Side-chain substitutions in a nanobody modelled against a Roadblock/LAMTOR2 domain

A protein surface that mixes nonpolar side chains, charged groups and exposed backbone poses a problem of matching: a binder must displace water from it without leaving polar groups buried and unpaired. Here the surface belongs to a Roadblock/LAMTOR2 domain-containing protein from a Bacillota bacterium, and the binder is a 126-residue nanobody. All structures and binding outcomes below are computed, and none comes from an experiment.

Target sequence: MDYKVMLDGTLKKVEGVLTVSFCGVDGLGIANSTYPVLPPNLEIGDAQVATFIVHKRDSLKQIGVEGFVEDITIAGRYVVLIRMVSDDYFVSMICSQLVNIKKARYHLFLLAEQLKREIT

Starting nanobody: QVQLVESGGGLVQAGGSLRLSCAASGNLPKLYIMGWYRQTPGSQRELVATIALAKGGSAGNTNYVDSVKGRFTISGDNAKNTVYLQMSSLKPEDTAVYYCNLELIKARGSGGDNYWGQGTQVTVSS

Structure prediction before any mutation:
Amino acid sequence: MDYKVMLDGTLKKVEGVLTVSFCGVDGLGIANSTYPVLPPNLEIGDAQVATFIVHKRDSLKQIGVEGFVEDITIAGRYVVLIRMVSDDYFVSMICSQLVNIKKARYHLFLLAEQLKREIT
Amino acid sequence: QVQLVESGGGLVQAGGSLRLSCAASGNLPKLYIMGWYRQTPGSQRELVATIALAKGGSAGNTNYVDSVKGRFTISGDNAKNTVYLQMSSLKPEDTAVYYCNLELIKARGSGGDNYWGQGTQVTVSS
Repeated sequence: MDYKVMLDGTLKKVEGVLTVSFCGVDGLGIANSTYPVLPPNLEIGDAQVATFIVHKRDSLKQIGVEGFVEDITIAGRYVVLIRMVSDDYFVSMICSQLVNIKKARYHLFLLAEQLKREIT
Repeated sequence: QVQLVESGGGLVQAGGSLRLSCAASGNLPKLYIMGWYRQTPGSQRELVATIALAKGGSAGNTNYVDSVKGRFTISGDNAKNTVYLQMSSLKPEDTAVYYCNLELIKARGSGGDNYWGQGTQVTVSS
């Protein structure tokens, strides 16, 4: 199985998805796929997303909420989707504000489930 | 259950080049990360470069520490279960023992298991 093929496939299925990443919570990117021309100043921020996950998960645990699975963040002109593959790995999307959020979320879930099966 | 064998270290003058190899054998997983770390006496092992690999597939992302970007290149040969570190424009501060690492990617649990090679000495003289 080729990581890049899986991520490219996911990127192509939803109009408005700009990046798809597979990354460890340690901030080391495993693979990514990007739309050919990204908006100015937009960067693939795998390390920053990893930091966000660790901090959010830790904060929720302190108030008794465990089992972090996904996040949907709407920020300015973007929607950022995160889905855990395992305690140690995640997939993410950066999407334009015009994205069909339900469709993007669904395809990110399918990608996460496929990767979960591959990393055993 | 995974074994790593490094080769290619040695003595080289500043500005020179070396190519390190690491061959993996044993029960390899479907998805894993291989890479190179280096260590000088009295310090912790430092990341140099990593490459994500899929058994029977293409290589994924590479990652480099800033100090080697543009000078070192990591690549993989999935058919041989081997990764290479091409080191160019070597500097005396690159002198270290270089260790090959393989990290298993797991669906559950914290972190992946790591396997380490024996290390190979790289010495860069001025």

Residues are numbered sequentially along each chain, not by an antibody scheme. Every substitution is in the binder, and each mutant is compared with the reference, the best design up to that point. The first reference is the starting nanobody, which the model cannot place reliably on the target.

Mutant 1 combines Leu31 to Ala in CDR1 with Ala52 to Leu in CDR2, neither old residue having a known partner. It is predicted to be the weaker binder and is set aside. One side chain shrinks as the other grows, but the placement stays uncertain and neither effect can be singled out.

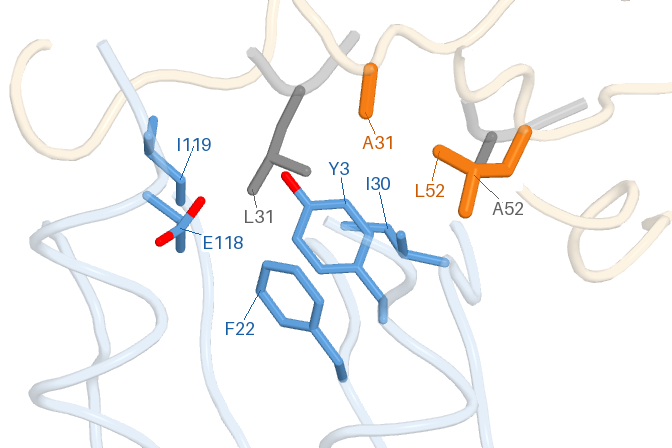
Leu31 to Ala and Ala52 to Leu near target Tyr3, Phe22 and Ile30, with old side chains gray, new ones orange and target residues blue. These views use one predicted model apiece and draw its polar contacts as dashes; some don't hold up in repeat predictions, and the text doesn't count them.

Mutant 2 changes Lys30 to Val in CDR1, where no contact can yet be assigned. The computed effect is a looser hold, so lysine stays. Valine gives up a positive charge and a long reach, although the model is too uncertain to show whether either matters.

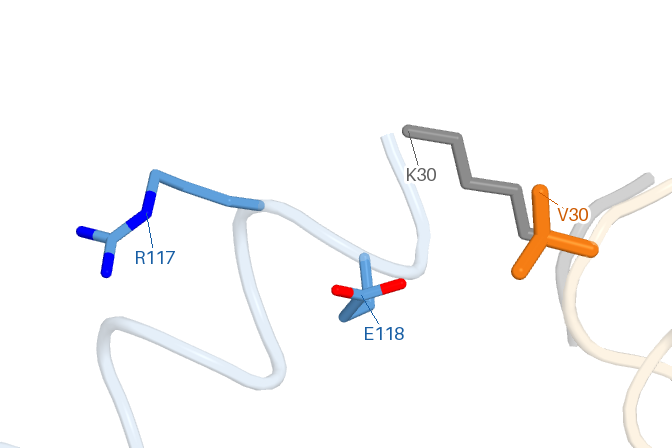
Lys30 to Val, with target Arg117 and Glu118.

Mutant 3 carries Leu53 to Ile, at a CDR2 position with no established contacts. It probably binds more loosely than the reference, according to the prediction. The isomers differ only in where they branch, and no reliable contacts emerge to explain the result.

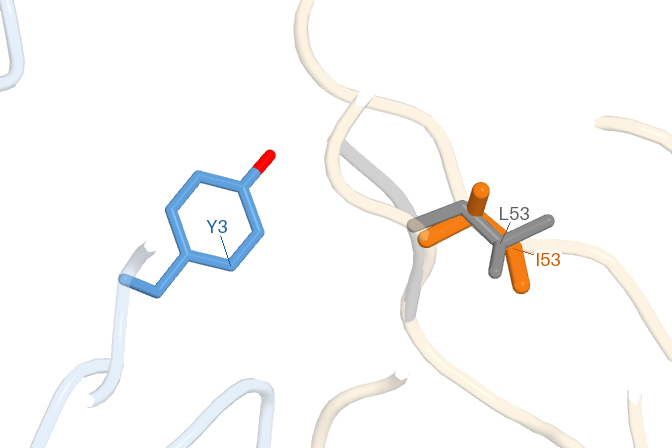
Leu53 to Ile, with target Tyr3.

Mutant 4 takes Ala107 to Tyr in CDR3, also without a known partner. With this substitution the complex is expected to form less readily. The ring may be too bulky here, but the orientation remains unresolved.

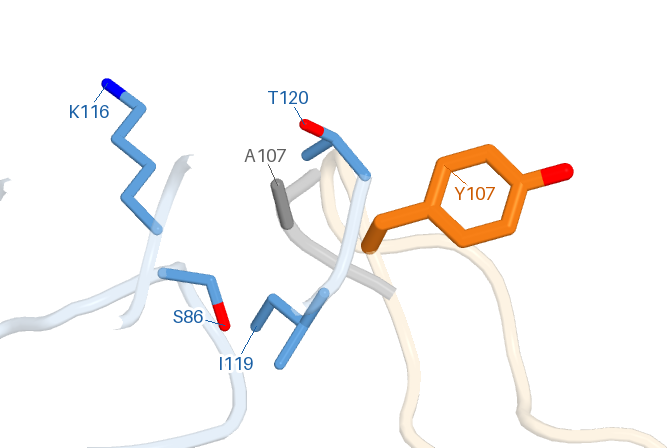
Ala107 to Tyr, with target Ser86, Lys116, Ile119 and Thr120.

Mutant 5 pairs Tyr32 to Gly in CDR1 with Gly111 to Pro in CDR3, both lacking defined contacts. Its modelled association is weaker than that of the reference. Glycine frees a backbone and proline restricts one, so either could disturb its loop, though no dependable structure shows this.

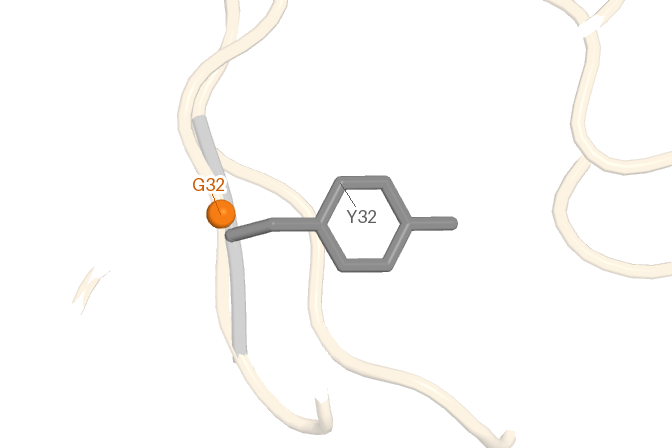
Tyr32 to Gly, with no target residue near enough to be drawn.

Mutant 6 introduces Leu31 to Ile alone, the leucine still having no assigned partner. It is the weaker binder in the prediction. Binding geometry remains unclear, but since size and nonpolar character are preserved, the shape of leucine may matter.

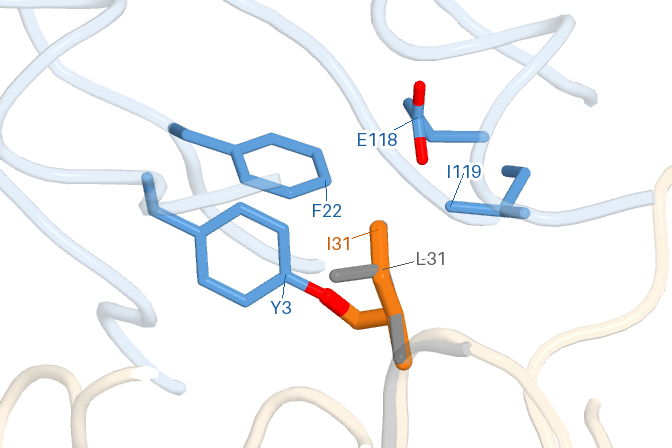
Leu31 to Ile, with target Tyr3, Phe22, Glu118 and Ile119.

Mutant 7 joins Leu31 to Val with Ile105 to Ala in CDR3, neither with known contacts. The predicted hold on the target loosens. Both substitutions remove nonpolar surface, a plausible cost that cannot be divided between them or traced to a partner.

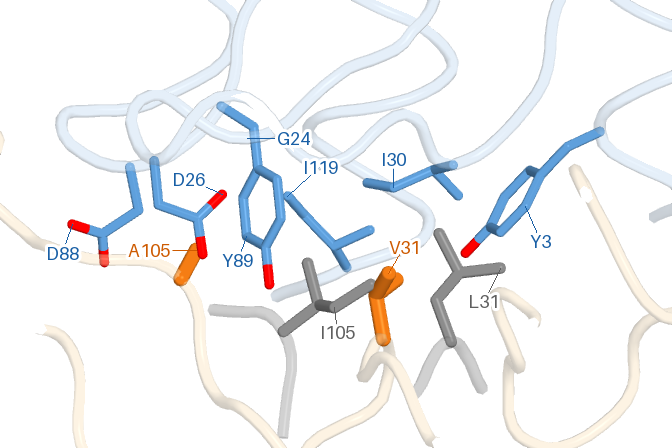
Leu31 to Val and Ile105 to Ala, with target residues including Tyr3, Ile30, Tyr89 and Ile119.

Mutant 8 changes Lys30 to Ile, again with no defined contact for the lysine. The calculation marks it as probably looser than the reference, and its placement is unreliable. As valine fares similarly, this position may prefer a charged or flexible side chain to a branched hydrocarbon.

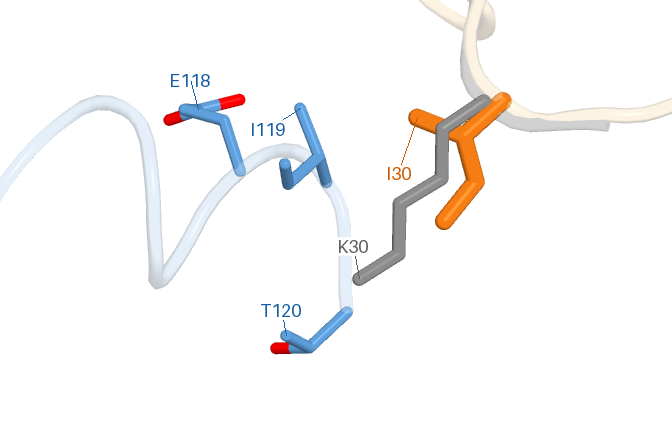
Lys30 to Ile, with the old binder laid onto the new pose beside target Glu118, Ile119 and Thr120.

Mutant 9 carries Leu31 to Thr, with the leucine's partners undetermined. Its complex is predicted to form less readily, and no trustworthy contacts appear. Threonine is shorter and more polar, but because isoleucine also loses ground, polarity alone is unlikely to account for the preference.

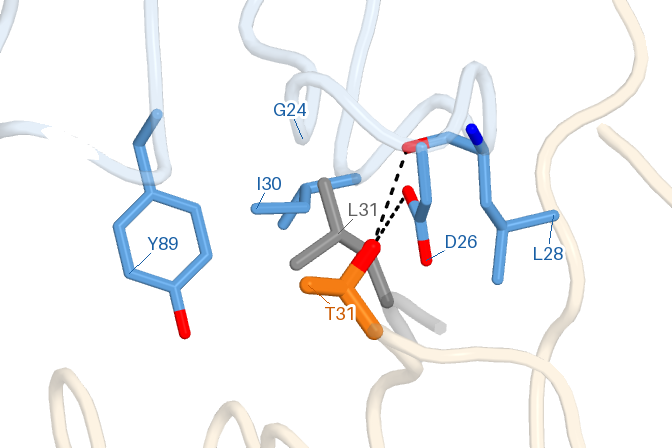
Leu31 to Thr, with the old binder laid onto the new pose near target Asp26, Leu28, Ile30 and Tyr89.

Mutant 10 takes Ile105 to Tyr, the isoleucine having no established contact. Computed binding is weaker than in the reference. A broad ring with a hydroxyl may fit less well than a compact hydrocarbon, though the model settles on no clear arrangement.

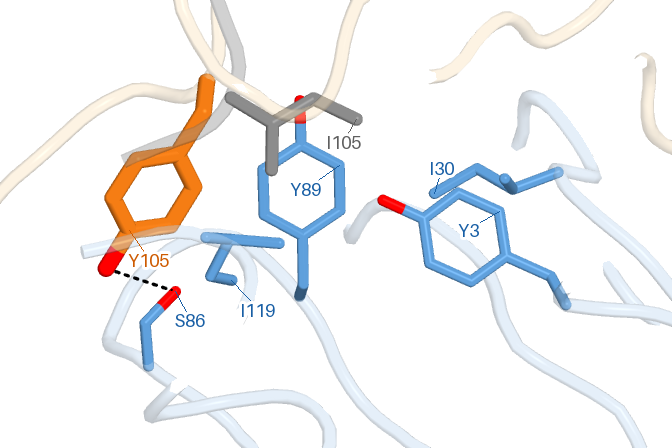
Ile105 to Tyr, with target residues including Ile30, Tyr89 and Ile119.

Mutant 11 combines Leu31 to Ile with Leu53 to Phe, both at positions without known partners. It is predicted to be the weaker binder, again with no reliable placement. Ile31 is already unfavorable alone, so little can be concluded about Phe53, and the starting nanobody remains the reference.

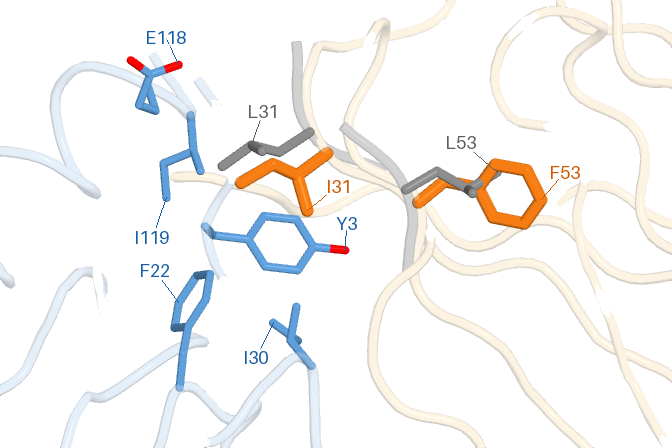
Leu31 to Ile and Leu53 to Phe, with target residues including Tyr3, Phe22 and Ile30.

Mutant 12 makes two CDR3 substitutions, Glu103 to Arg and Lys106 to Arg, where neither old residue has a defined contact. The predicted hold tightens, and this mutant becomes the reference. The model now places the binder with confidence: Arg103 forms a salt bridge with target Asp26, while Arg106 only grazes target Tyr89 and Ile119. Replacing a negative charge with a positive one opposite an aspartate is an attractive explanation, but neither substitution is tested alone.

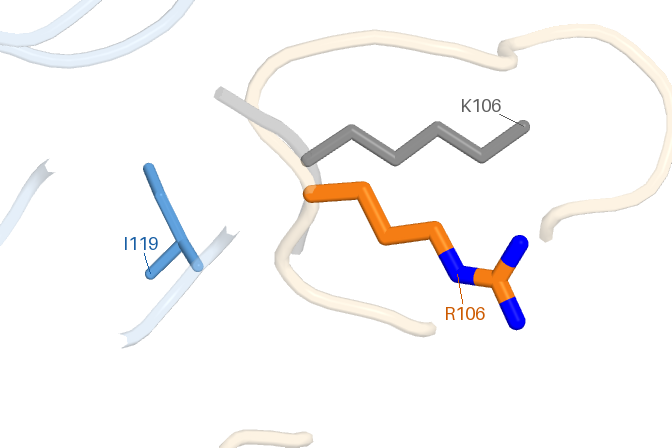
Lys106 to Arg, with target Ile119.

Mutant 13 changes Ala54 to Tyr in CDR2, where the alanine rests against target Tyr3. The prediction indicates tighter binding, and Tyr54 is carried forward with both arginines. The new side chain lies along target Met1, Asp2 and Tyr3, and Tyr54 hydrogen-bonds to the backbone of Met1 and to target Glu118. The binder's backbone also gains hydrogen bonds to Tyr3 at Ala52, Ser58 and Gly60, while losing the one at Leu53. Tyrosine probably suits the target's N-terminus because it offers both a broad packing face and a polar tip.

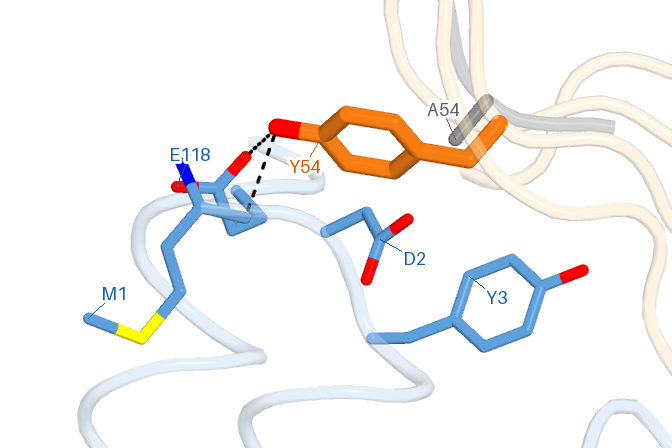
Ala54 to Tyr, with target Met1, Asp2, Tyr3 and Glu118.

Mutant 14 carries Ile33 to Phe in CDR1, where the isoleucine makes no consistent contact with the target. The complex is predicted to form far more readily, and this mutant becomes the reference. Phe33 covers target Leu28, Gly29 and Ile30, and binder Leu31 gains packing against target Phe22 and Ile30. The ring probably reaches nonpolar surface that isoleucine cannot, helped by the absence of a side chain on Gly29. The gain comes despite the loss of hydrogen bonds from binder Tyr54 to target Met1, and from the binder's backbone at Ala52 and Ser58 to target Tyr3 and Asp2, respectively.

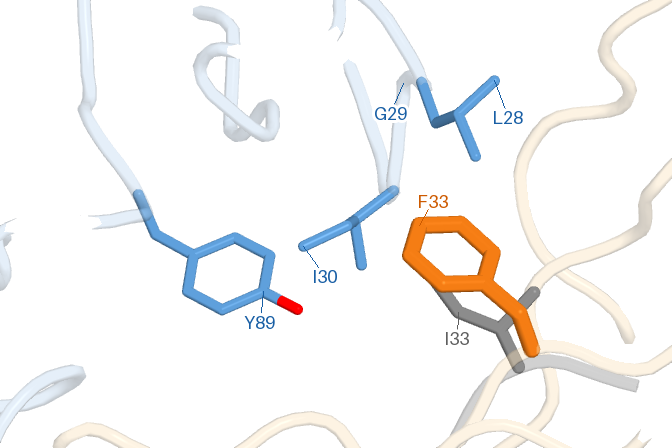
Ile33 to Phe, with target Leu28, Gly29, Ile30 and Tyr89.

Mutant 15 pairs Tyr54 to Ala with Gly109 to Pro in CDR3. In the reference, Tyr54 lies against target Met1, Asp2 and Tyr3 and now hydrogen-bonds to Asp2, while Gly109 just brushes target Asp88. Modelled binding is far weaker, and the pair is discarded. The binder can no longer be placed reliably. Losing the ring probably contributes, given mutant 13, but mutant 12 has a defined interface with Ala54, so proline may also distort CDR3.

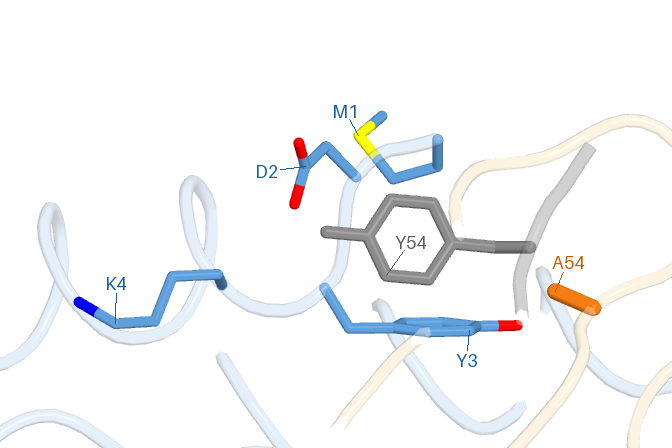
Tyr54 to Ala, with target Met1, Asp2, Tyr3 and Lys4.

Mutant 16 takes Ile105 to Asn, where the isoleucine nestles among target Ile30, Tyr89 and Ile119. It is predicted to be much the weaker binder, so isoleucine stays. No dependable orientation survives, probably because a polar amide is costly to bury among these side chains. The earlier results with tyrosine and, less cleanly, alanine suggest that size and shape matter too.

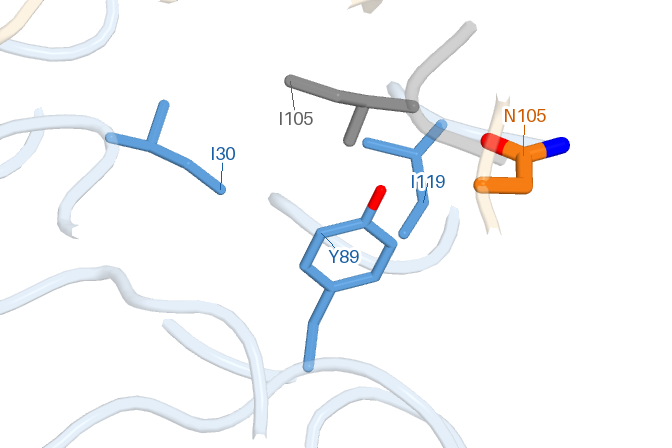
Ile105 to Asn, with target Ile30, Tyr89 and Ile119.

Mutant 17 changes Ala107 to Pro, where the alanine sits against target Ile119 and shares a backbone-to-backbone hydrogen bond with it. The computed hold is far looser, and alanine is retained. Pro107 loses both interactions and makes only a glancing contact with target Asp88. Proline has no amide hydrogen and restricts the chain, either of which could break the pairing. With tyrosine also unfavorable, the position appears to need a small residue with an ordinary backbone.

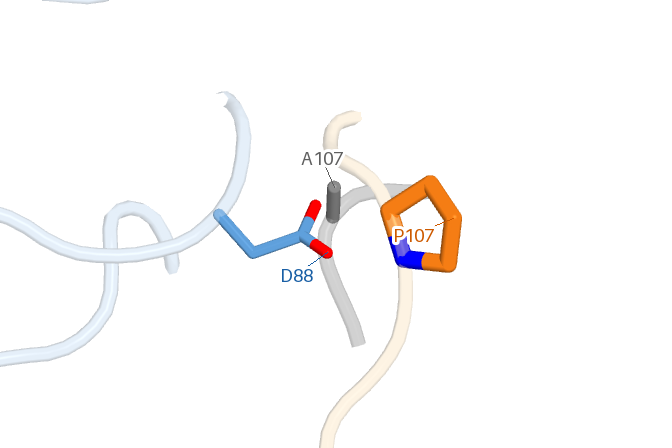
Ala107 to Pro, with the old binder laid onto the new pose beside target Asp88.

The best design overall is mutant 14, which carries Ile33 to Phe, Ala54 to Tyr, Glu103 to Arg and Lys106 to Arg. It is predicted to bind far better than the starting nanobody, with a confidently modelled interface.

Final nanobody: QVQLVESGGGLVQAGGSLRLSCAASGNLPKLYFMGWYRQTPGSQRELVATIALYKGGSAGNTNYVDSVKGRFTISGDNAKNTVYLQMSSLKPEDTAVYYCNLRLIRARGSGGDNYWGQGTQVTVSS

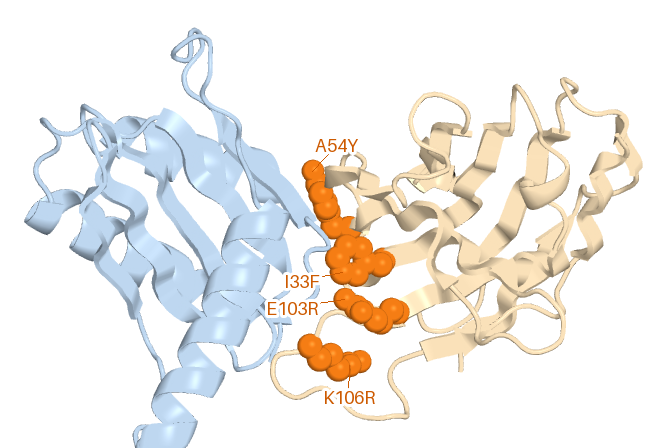
The whole final complex, with the target pale blue, the binder pale orange and the side chains that differ from the start as orange spheres.

For this target, the predictions favor nonpolar packing around its Ile30. The binder supplies an aromatic ring at position 33 over target Leu28 to Ile30, leucine at 31 against target Tyr3, Phe22 and Ile30, and isoleucine at 105 among target Ile30, Tyr89 and Ile119. Binder Ala52 also touches Ile30. Framework residues Asn61 and Asn63, never varied, add hydrogen bonds to the target backbone at Ile30 and Gly29, respectively, and Asn61 also bonds to target Asn32.

Around this core, the predictions favor positive side chains facing the target's acids, with binder Lys30 opposite Glu118 and Arg103 opposite Asp26, the latter introduced only together with Arg106. They also favor tyrosine at 54 along the target's N-terminus and alanine at 107, whose backbone pairs with target Ile119. They disfavor asparagine at 105 and proline at 107 most clearly. On the less certain evidence of mutants without a defined interface, they also disfavor branched hydrocarbons at 30, isoleucine or threonine at 31, isoleucine at 53, and tyrosine at 105 or 107.